# Tuning a minibinder against a Cellulomonas discoidin domain

The target is a discoidin domain-containing protein from Cellulomonas, and the sequence here may be just one domain of it. The site combines exposed strands with neighboring loops.

Target sequence: MGRLVDGDPATSWYTHTYNRPDYAGFKDAVGLAITLQAPATVTAITLDVNGSGGAVEVRSTDAANPTAGDVLASGALAPQTVLTLSQPTETQSIVLWFPSLAQTPDGQNRIEISNLSVS

Starting binder, 77 residues: NTYPIRQIQMIDKDGREYWVPEENGYSAMIEREDDGTFTLYLYDKNGEFVRKYPDIKSLDAAERIFDAFVEYKEANQ

Nothing here is measured: the structures are modeled, and every verdict on binding is a prediction drawn from them.

At the start, the binder's extended N-terminal segment makes backbone hydrogen bonds to target Gly31, Ala33, Thr35, Gln37 and Val118. Each mutant is built on, and compared with, the best design so far, which I call the template.

## The N-terminal segment and its surroundings

With I5L, Q9M and V20S in place, the binder is predicted to match the template, so nothing carries forward. Binder Leu5 covers target Ile34 and Val118 as isoleucine does, suggesting either aliphatic shape fits. Met9 keeps the backbone bond to target Ala33, and position 20 trades a glancing contact with target Leu4 for one with His16.

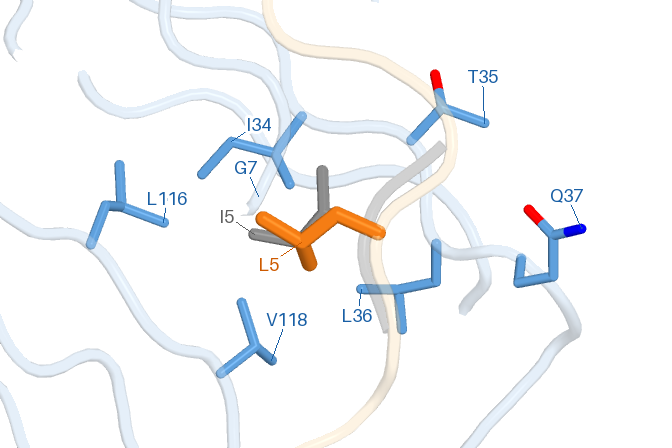
I5L near target Ile34 and Val118, with the old side chain gray, the new one orange and target residues blue. The close-ups each come from a single predicted structure, whose polar contacts are dashed; a bond that most other predictions lack is treated as absent in the text.

For N1Q, Y18V and E63M, predicted binding goes up, and this mutant becomes the template. Binder Val18 gives up the tyrosine's contact with target Val30. Met63 still lies against target Arg3 but lacks the glutamate's salt bridge, and position 1 stays peripheral. These contacts don't explain the gain.

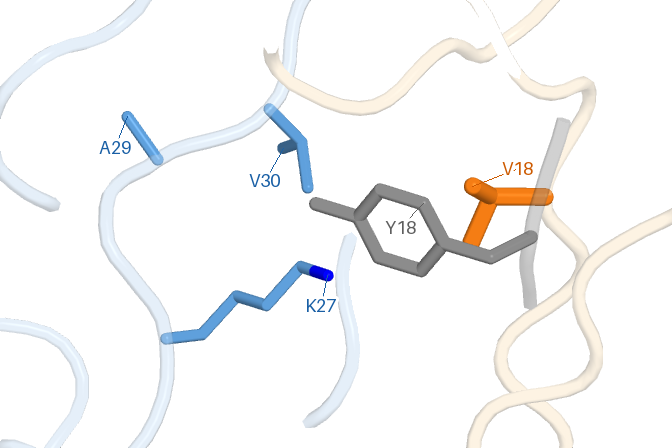
Y18V with target Lys27, Ala29 and Val30.

The I11L, P21G mutant is predicted to bind more weakly than the template, and is dropped. Binder Leu11 retains target Gly31, Ala33 and Ala63 but loses Pro66 and Val95, so isoleucine's branching may fill this hollow better. Gly21 loses the proline's contact with target Arg3, and binder Ser27 loses its hydrogen bond to target His16, so either edit could be responsible.

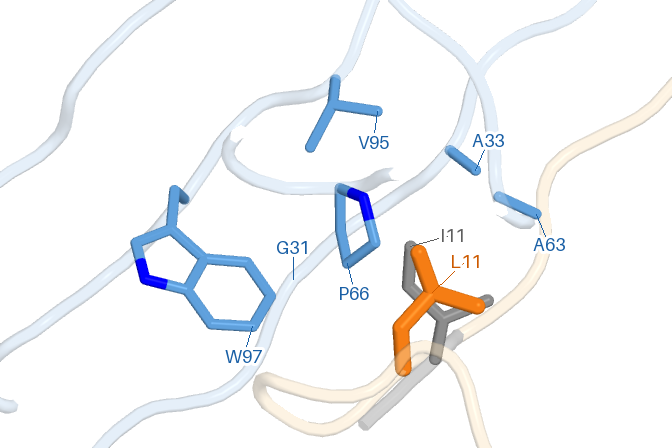
I11L among target Ala33, Ala63, Pro66 and Val95.

Computed for Q7E and Q9P: tighter binding, and both join the template. The backbone bonds to target Thr35 and Ala33 persist. Binder Pro9 now also rests against Ala33, and binder Ile8 picks up target Ile34. Proline may stiffen the segment in a useful shape, though its effect can't be separated from Glu7's.

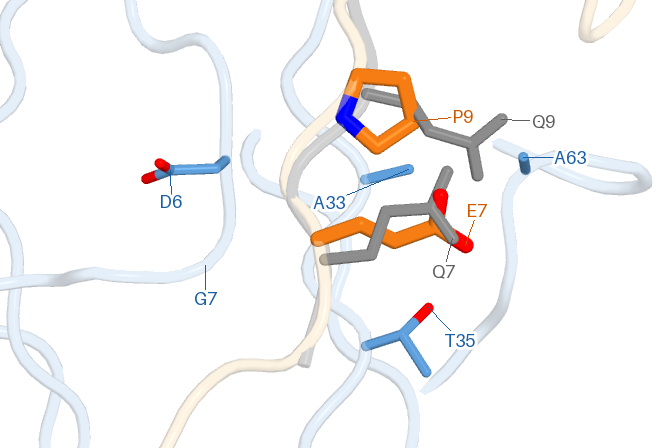
Q9P and Q7E beside target Ala33 and Thr35.

## The Lys27 loop and the Thr35 strand

With K13E and Y43F, the binder appears in the model to equal the template, which stays. Binder Glu13 replaces a salt bridge to target Asp28 with a hydrogen bond to its backbone, bringing like charges close. Binder Asp12 gains a salt bridge to target Lys27, and Phe43 touches target His16 as well as Phe26. Gains and costs may cancel.

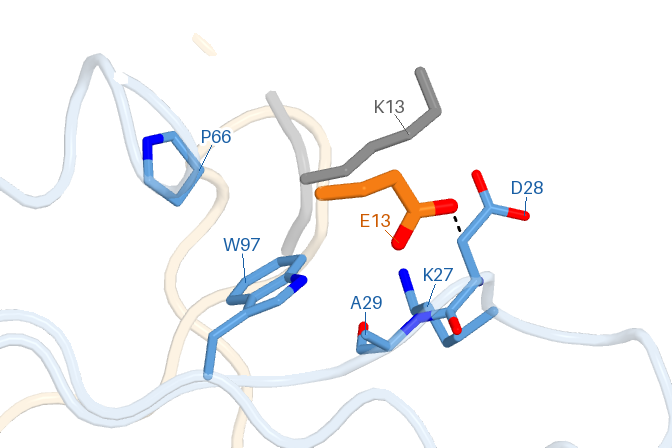
K13E near target Lys27, Asp28 and Trp97.

Predicted binding falls steeply for E7L with D14Q, and both are discarded. The model cannot place this mutant reliably. In the template, binder Glu7 bonds to the target through its backbone and Asp14 has no stable contact, so the old contacts offer no explanation.

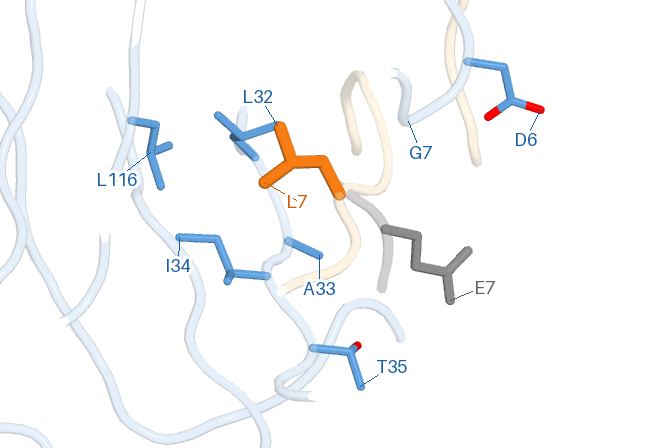
E7L near target Asp6, Gly7 and Thr35.

The E7A, M29S mutant is expected to bind far more weakly than the template, and is also rejected. Binder Ala7 keeps the backbone bond to target Thr35. Short Ser29 only grazes target Lys27, where methionine lies against it, and binder Lys13 loses its salt bridge to target Asp28. A looser hold on that loop is one plausible cause.

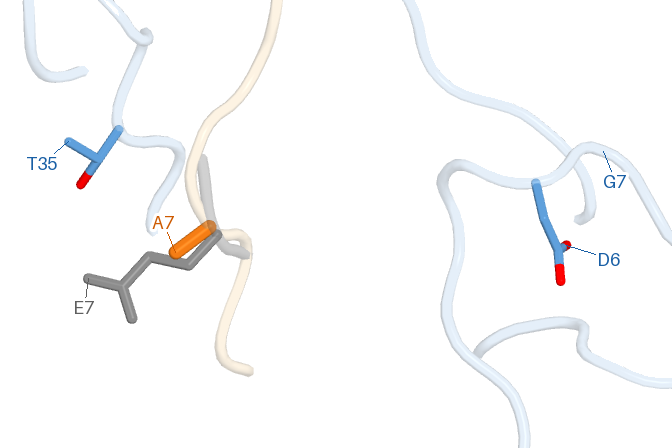
E7A with target Asp6, Gly7 and Thr35.

Computed for R6Q, K45E and N46Q: much weaker binding, so the template stands. The pose shifts. Binder Arg6 bonds to the backbone of target Thr35 and lies along Thr35 and Gln37, whereas Gln6 bonds to Ala33, suggesting a slipped register. Binder Gln46 loses the hydrogen bond to target Asn19, and position 45 has no lasting contact either way.

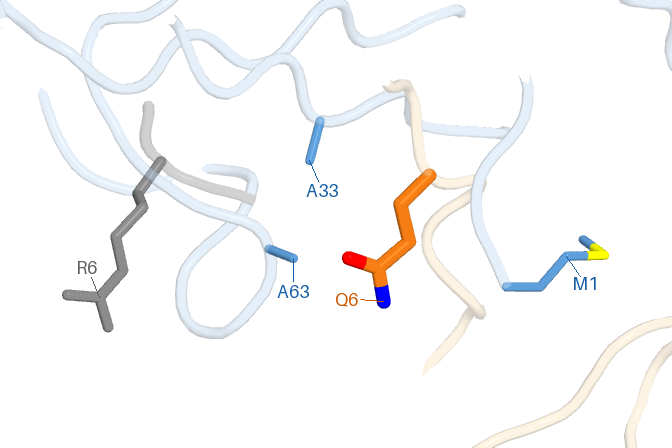
R6Q near target Ala33 and Ala63, with the old binder overlaid on the new pose.

With E7Y, I8L and E31K, predicted binding is level with the template, and the edits are left behind. Binder Tyr7 keeps the backbone bond, so glutamate is apparently not essential there. Leu8 loses target Leu4 but still meets the hydrophobic Leu32, Ile34 and Leu116. Reversing the charge at binder position 31 moves its salt bridge from target Lys27 to Asp28.

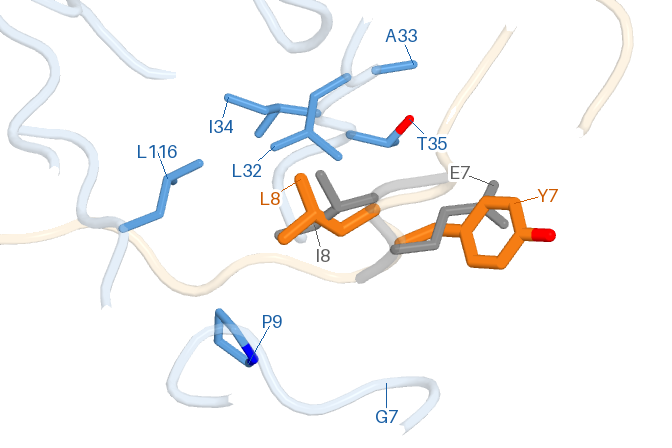
I8L and E7Y along target Leu32, Ile34, Thr35 and Leu116.

## The His16–Phe26 patch and the Trp97 hollow

For Q1N, Y43F and G47Y, the predicted direction is upward, giving a new template. Binder Tyr47 reaches target Thr17 and Gln108, where glycine only brushes Asn19 and Phe26. Phe43 again adds target His16, the salt bridge from binder Asp12 to target Lys27 reappears, and the restored Asn1 stays peripheral. The added ring at 47 is a plausible contributor, though it isn't tested alone.

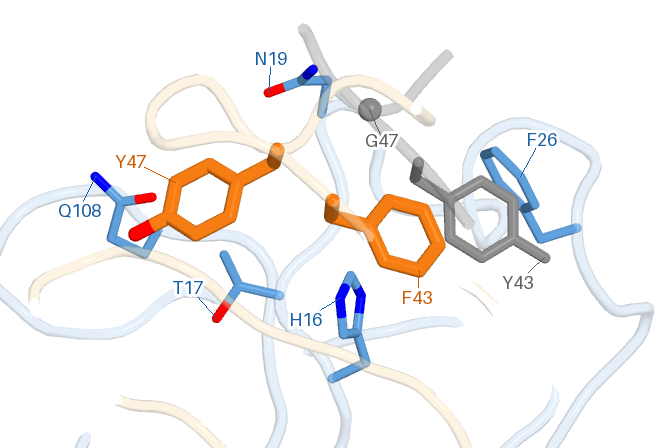
Y43F and G47Y near target His16, Thr17, Phe26 and Gln108.

The I11Q, K13E mutant is predicted to bind far worse than the template, and is not kept. Binder Gln11 adds a hydrogen bond to the backbone of target Gly31 but loses Ala33, while binder Ile8 loses target Leu116. Glu13 behaves as before. Since K13E is tolerated in the earlier mutant, I suspect the polar amide in a largely nonpolar hollow.

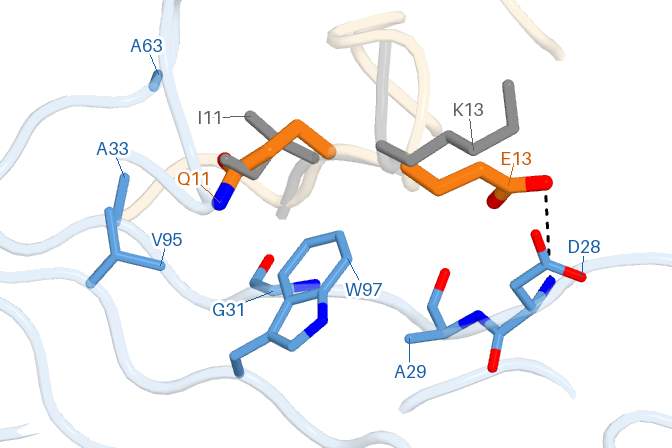
I11Q and K13E with target Asp28, Gly31, Ala33 and Trp97.

Computed for K13E with V20T: tighter binding, and both enter the template. Threonine is close to valine in shape, and binder Thr20 keeps target Thr15 and His16 while hydrogen bonding to the backbone of Tyr14. Glu13 again touches target Lys27 and bonds to the backbone of Asp28. Either new bond could help, and this result points further to Gln11 as the previous mutant's problem.

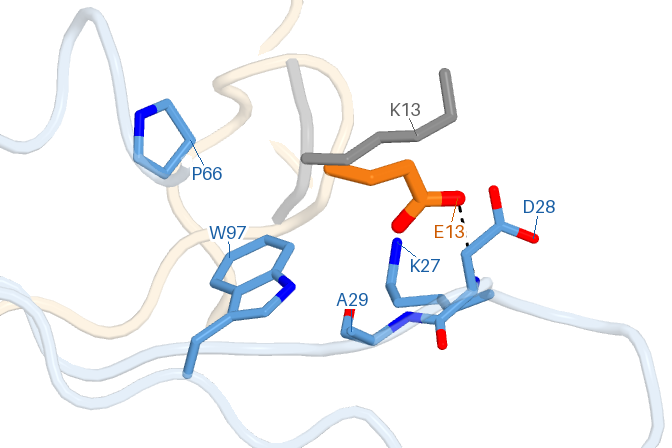
K13E beside target Lys27, Asp28 and Trp97.

## Along the Leu32 strand and its flanking loops

With I8E and D12S, the binder is predicted to underperform the template, so both are dropped. Binder Glu8 loses target Leu116 and puts a charge beside Leu32 and Ile34, which is probably costly. Ser12 cannot keep the salt bridge to target Lys27. Binder Glu13 takes that bridge over but loses target Trp97.

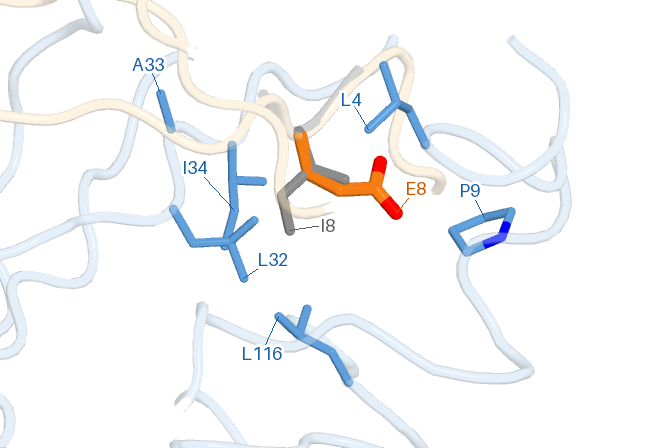
I8E among target Leu32, Ile34 and Leu116.

For M10Y, G15L and E22D, predicted binding drops sharply, and none is retained. No dependable bound arrangement emerges. In the template, flexible binder Met10 fits against target Trp13, Thr15 and Val30, where a rigid ring might be too bulky. Binder Gly15 and Glu22 hardly reach the target, but changing them could disturb the binder's own loop.

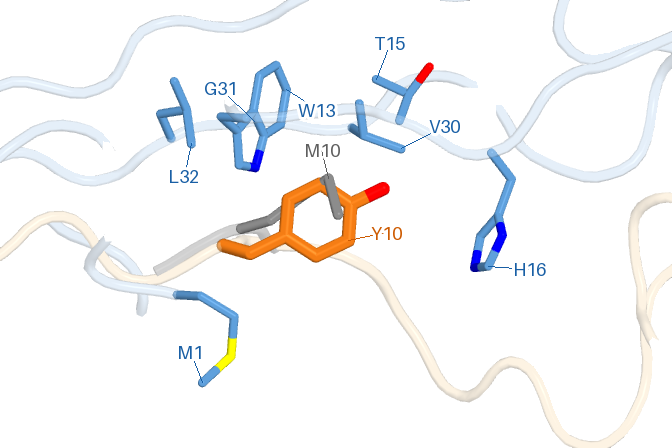
M10Y near target Trp13, Thr15 and Val30.

The E13N, S27T mutant is predicted to bind more weakly, leaving the template unchanged. Binder Asn13 keeps target Trp97 and the bond to the backbone of Asp28, but loses Lys27. Position 27 of the binder just skims target His16 either way. Glutamate's reach and charge near Lys27 may therefore matter more than repulsion from Asp28.

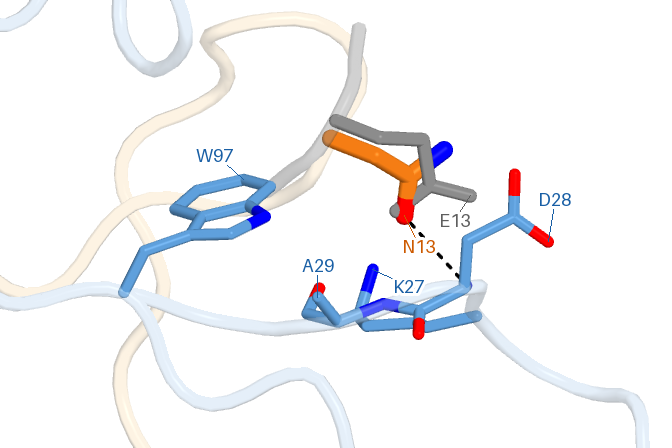
E13N with target Lys27, Asp28 and Trp97.

Computed for P4D and F43L: far weaker binding, so both are rejected. The model finds no trustworthy placement. The edits remove binder Pro4's ring from against target Gln37 and binder Phe43's ring from against target His16 and Phe26. Either loss could matter.

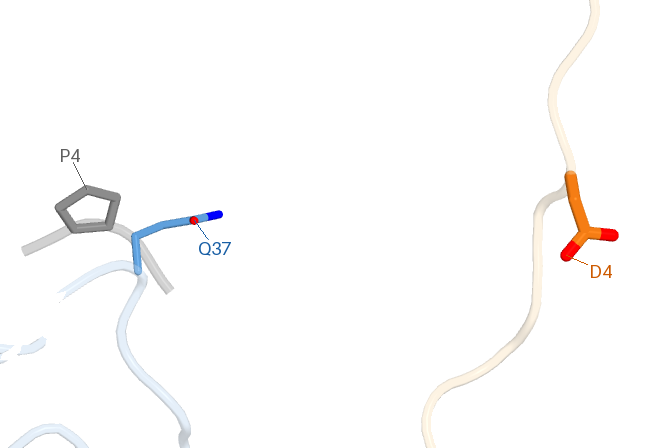
P4D near target Gln37, with the mutant overlaid on the template's pose.

With T2Y and M10F, the binder is predicted to fall far short of the template, which stays. Again the complex is too uncertain to read contacts from. Both mutants with an aromatic at binder position 10 fare this way, consistent with crowding near target Trp13. Both carry other edits, though, here a bulky replacement for binder Thr2 beside target Ser117.

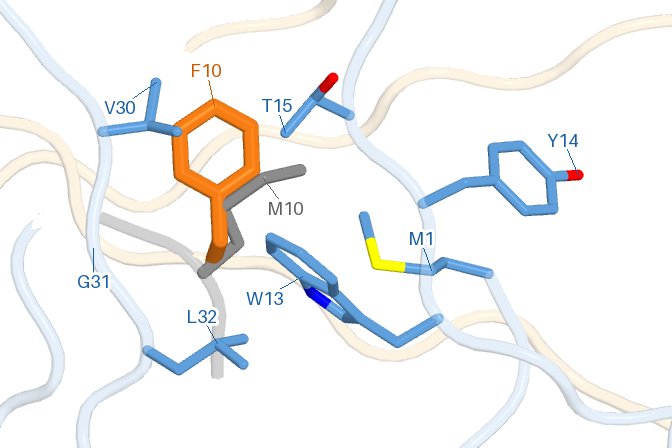
M10F near target Trp13, Thr15 and Val30, with the mutant overlaid on the template's pose.

For E13K with E31S, predicted binding heads steeply down, and neither is kept. Binder Lys13 loses target Lys27 and the bond to the backbone of Asp28, while Ser31 has a hydrogen bond to Lys27 in place of a salt bridge. Earlier templates do well with Lys13, so the damage may come from removing both acids together.

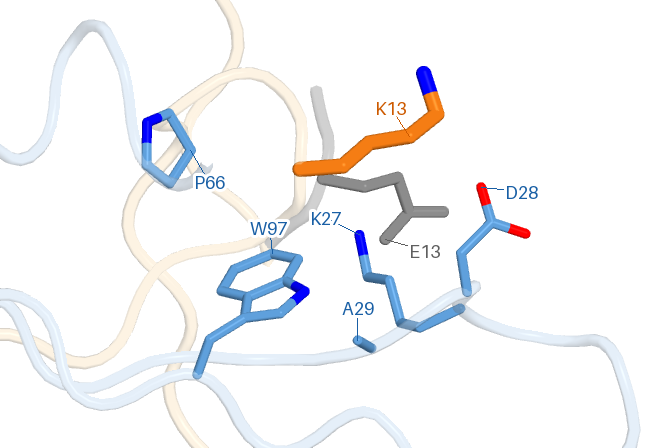
E13K near target Lys27, Asp28 and Trp97.

The N1Q, E13M mutant is expected to show weaker binding than the template, and is set aside. Binder Met13 still touches target Asp28 and Trp97 but loses Lys27 and the backbone hydrogen bond, so length alone seems not to replace the carboxylate. Gln1 remains marginal, although binder Thr2 loses target Ser117.

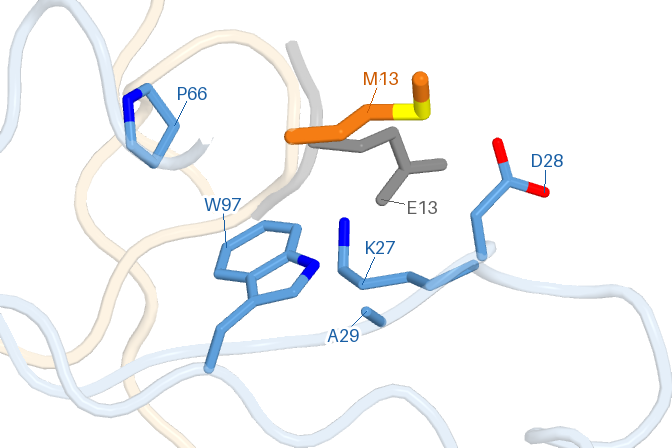
E13M beside target Lys27, Asp28 and Trp97.

## The whole interface

The best design is the template established by K13E and V20T. It differs from the start by Q7E, Q9P, K13E, Y18V, V20T, Y43F, G47Y and E63M, and is predicted to bind far better, with a confidently modeled interface.

Final binder: NTYPIREIPMIDEDGREVWTPEENGYSAMIEREDDGTFTLYLFDKNYEFVRKYPDIKSLDAAMRIFDAFVEYKEANQ

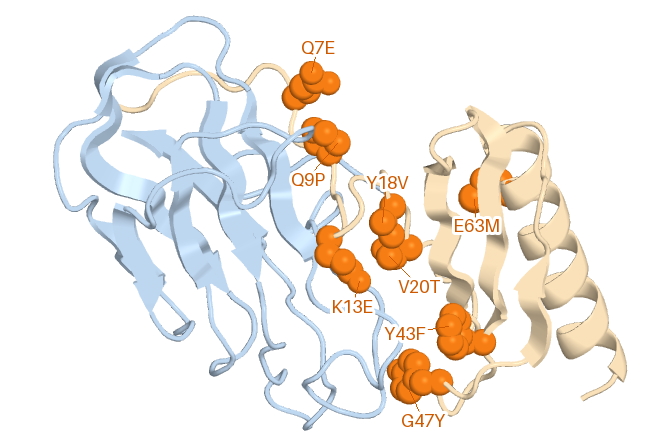
The final complex, target pale blue and binder pale orange, with side chains that differ from the start as orange spheres.

Because every mutant combines edits, preferences at single positions are inferences. The predictions favor an extended segment that pairs its backbone with target Gly31 through Gln37, with binder Tyr3 against target Thr41 and Val118. Along it they favor Pro4, Arg6 and Pro9, isoleucine or leucine at 5 and 8, flexible Met10, and isoleucine at 11.

Around target Lys27, they favor acidic binder residues at 12, 13 and 31, with Met29 alongside. Against the target loop from Tyr14 to Phe26, they favor a small hydrogen-bonding side chain at binder position 20 and aromatics at 43 and 47.

They lean against polar or charged residues at binder positions 8 and 11, aromatic rings at 10, stripping the acids near target Lys27, and edits that shift the backbone register.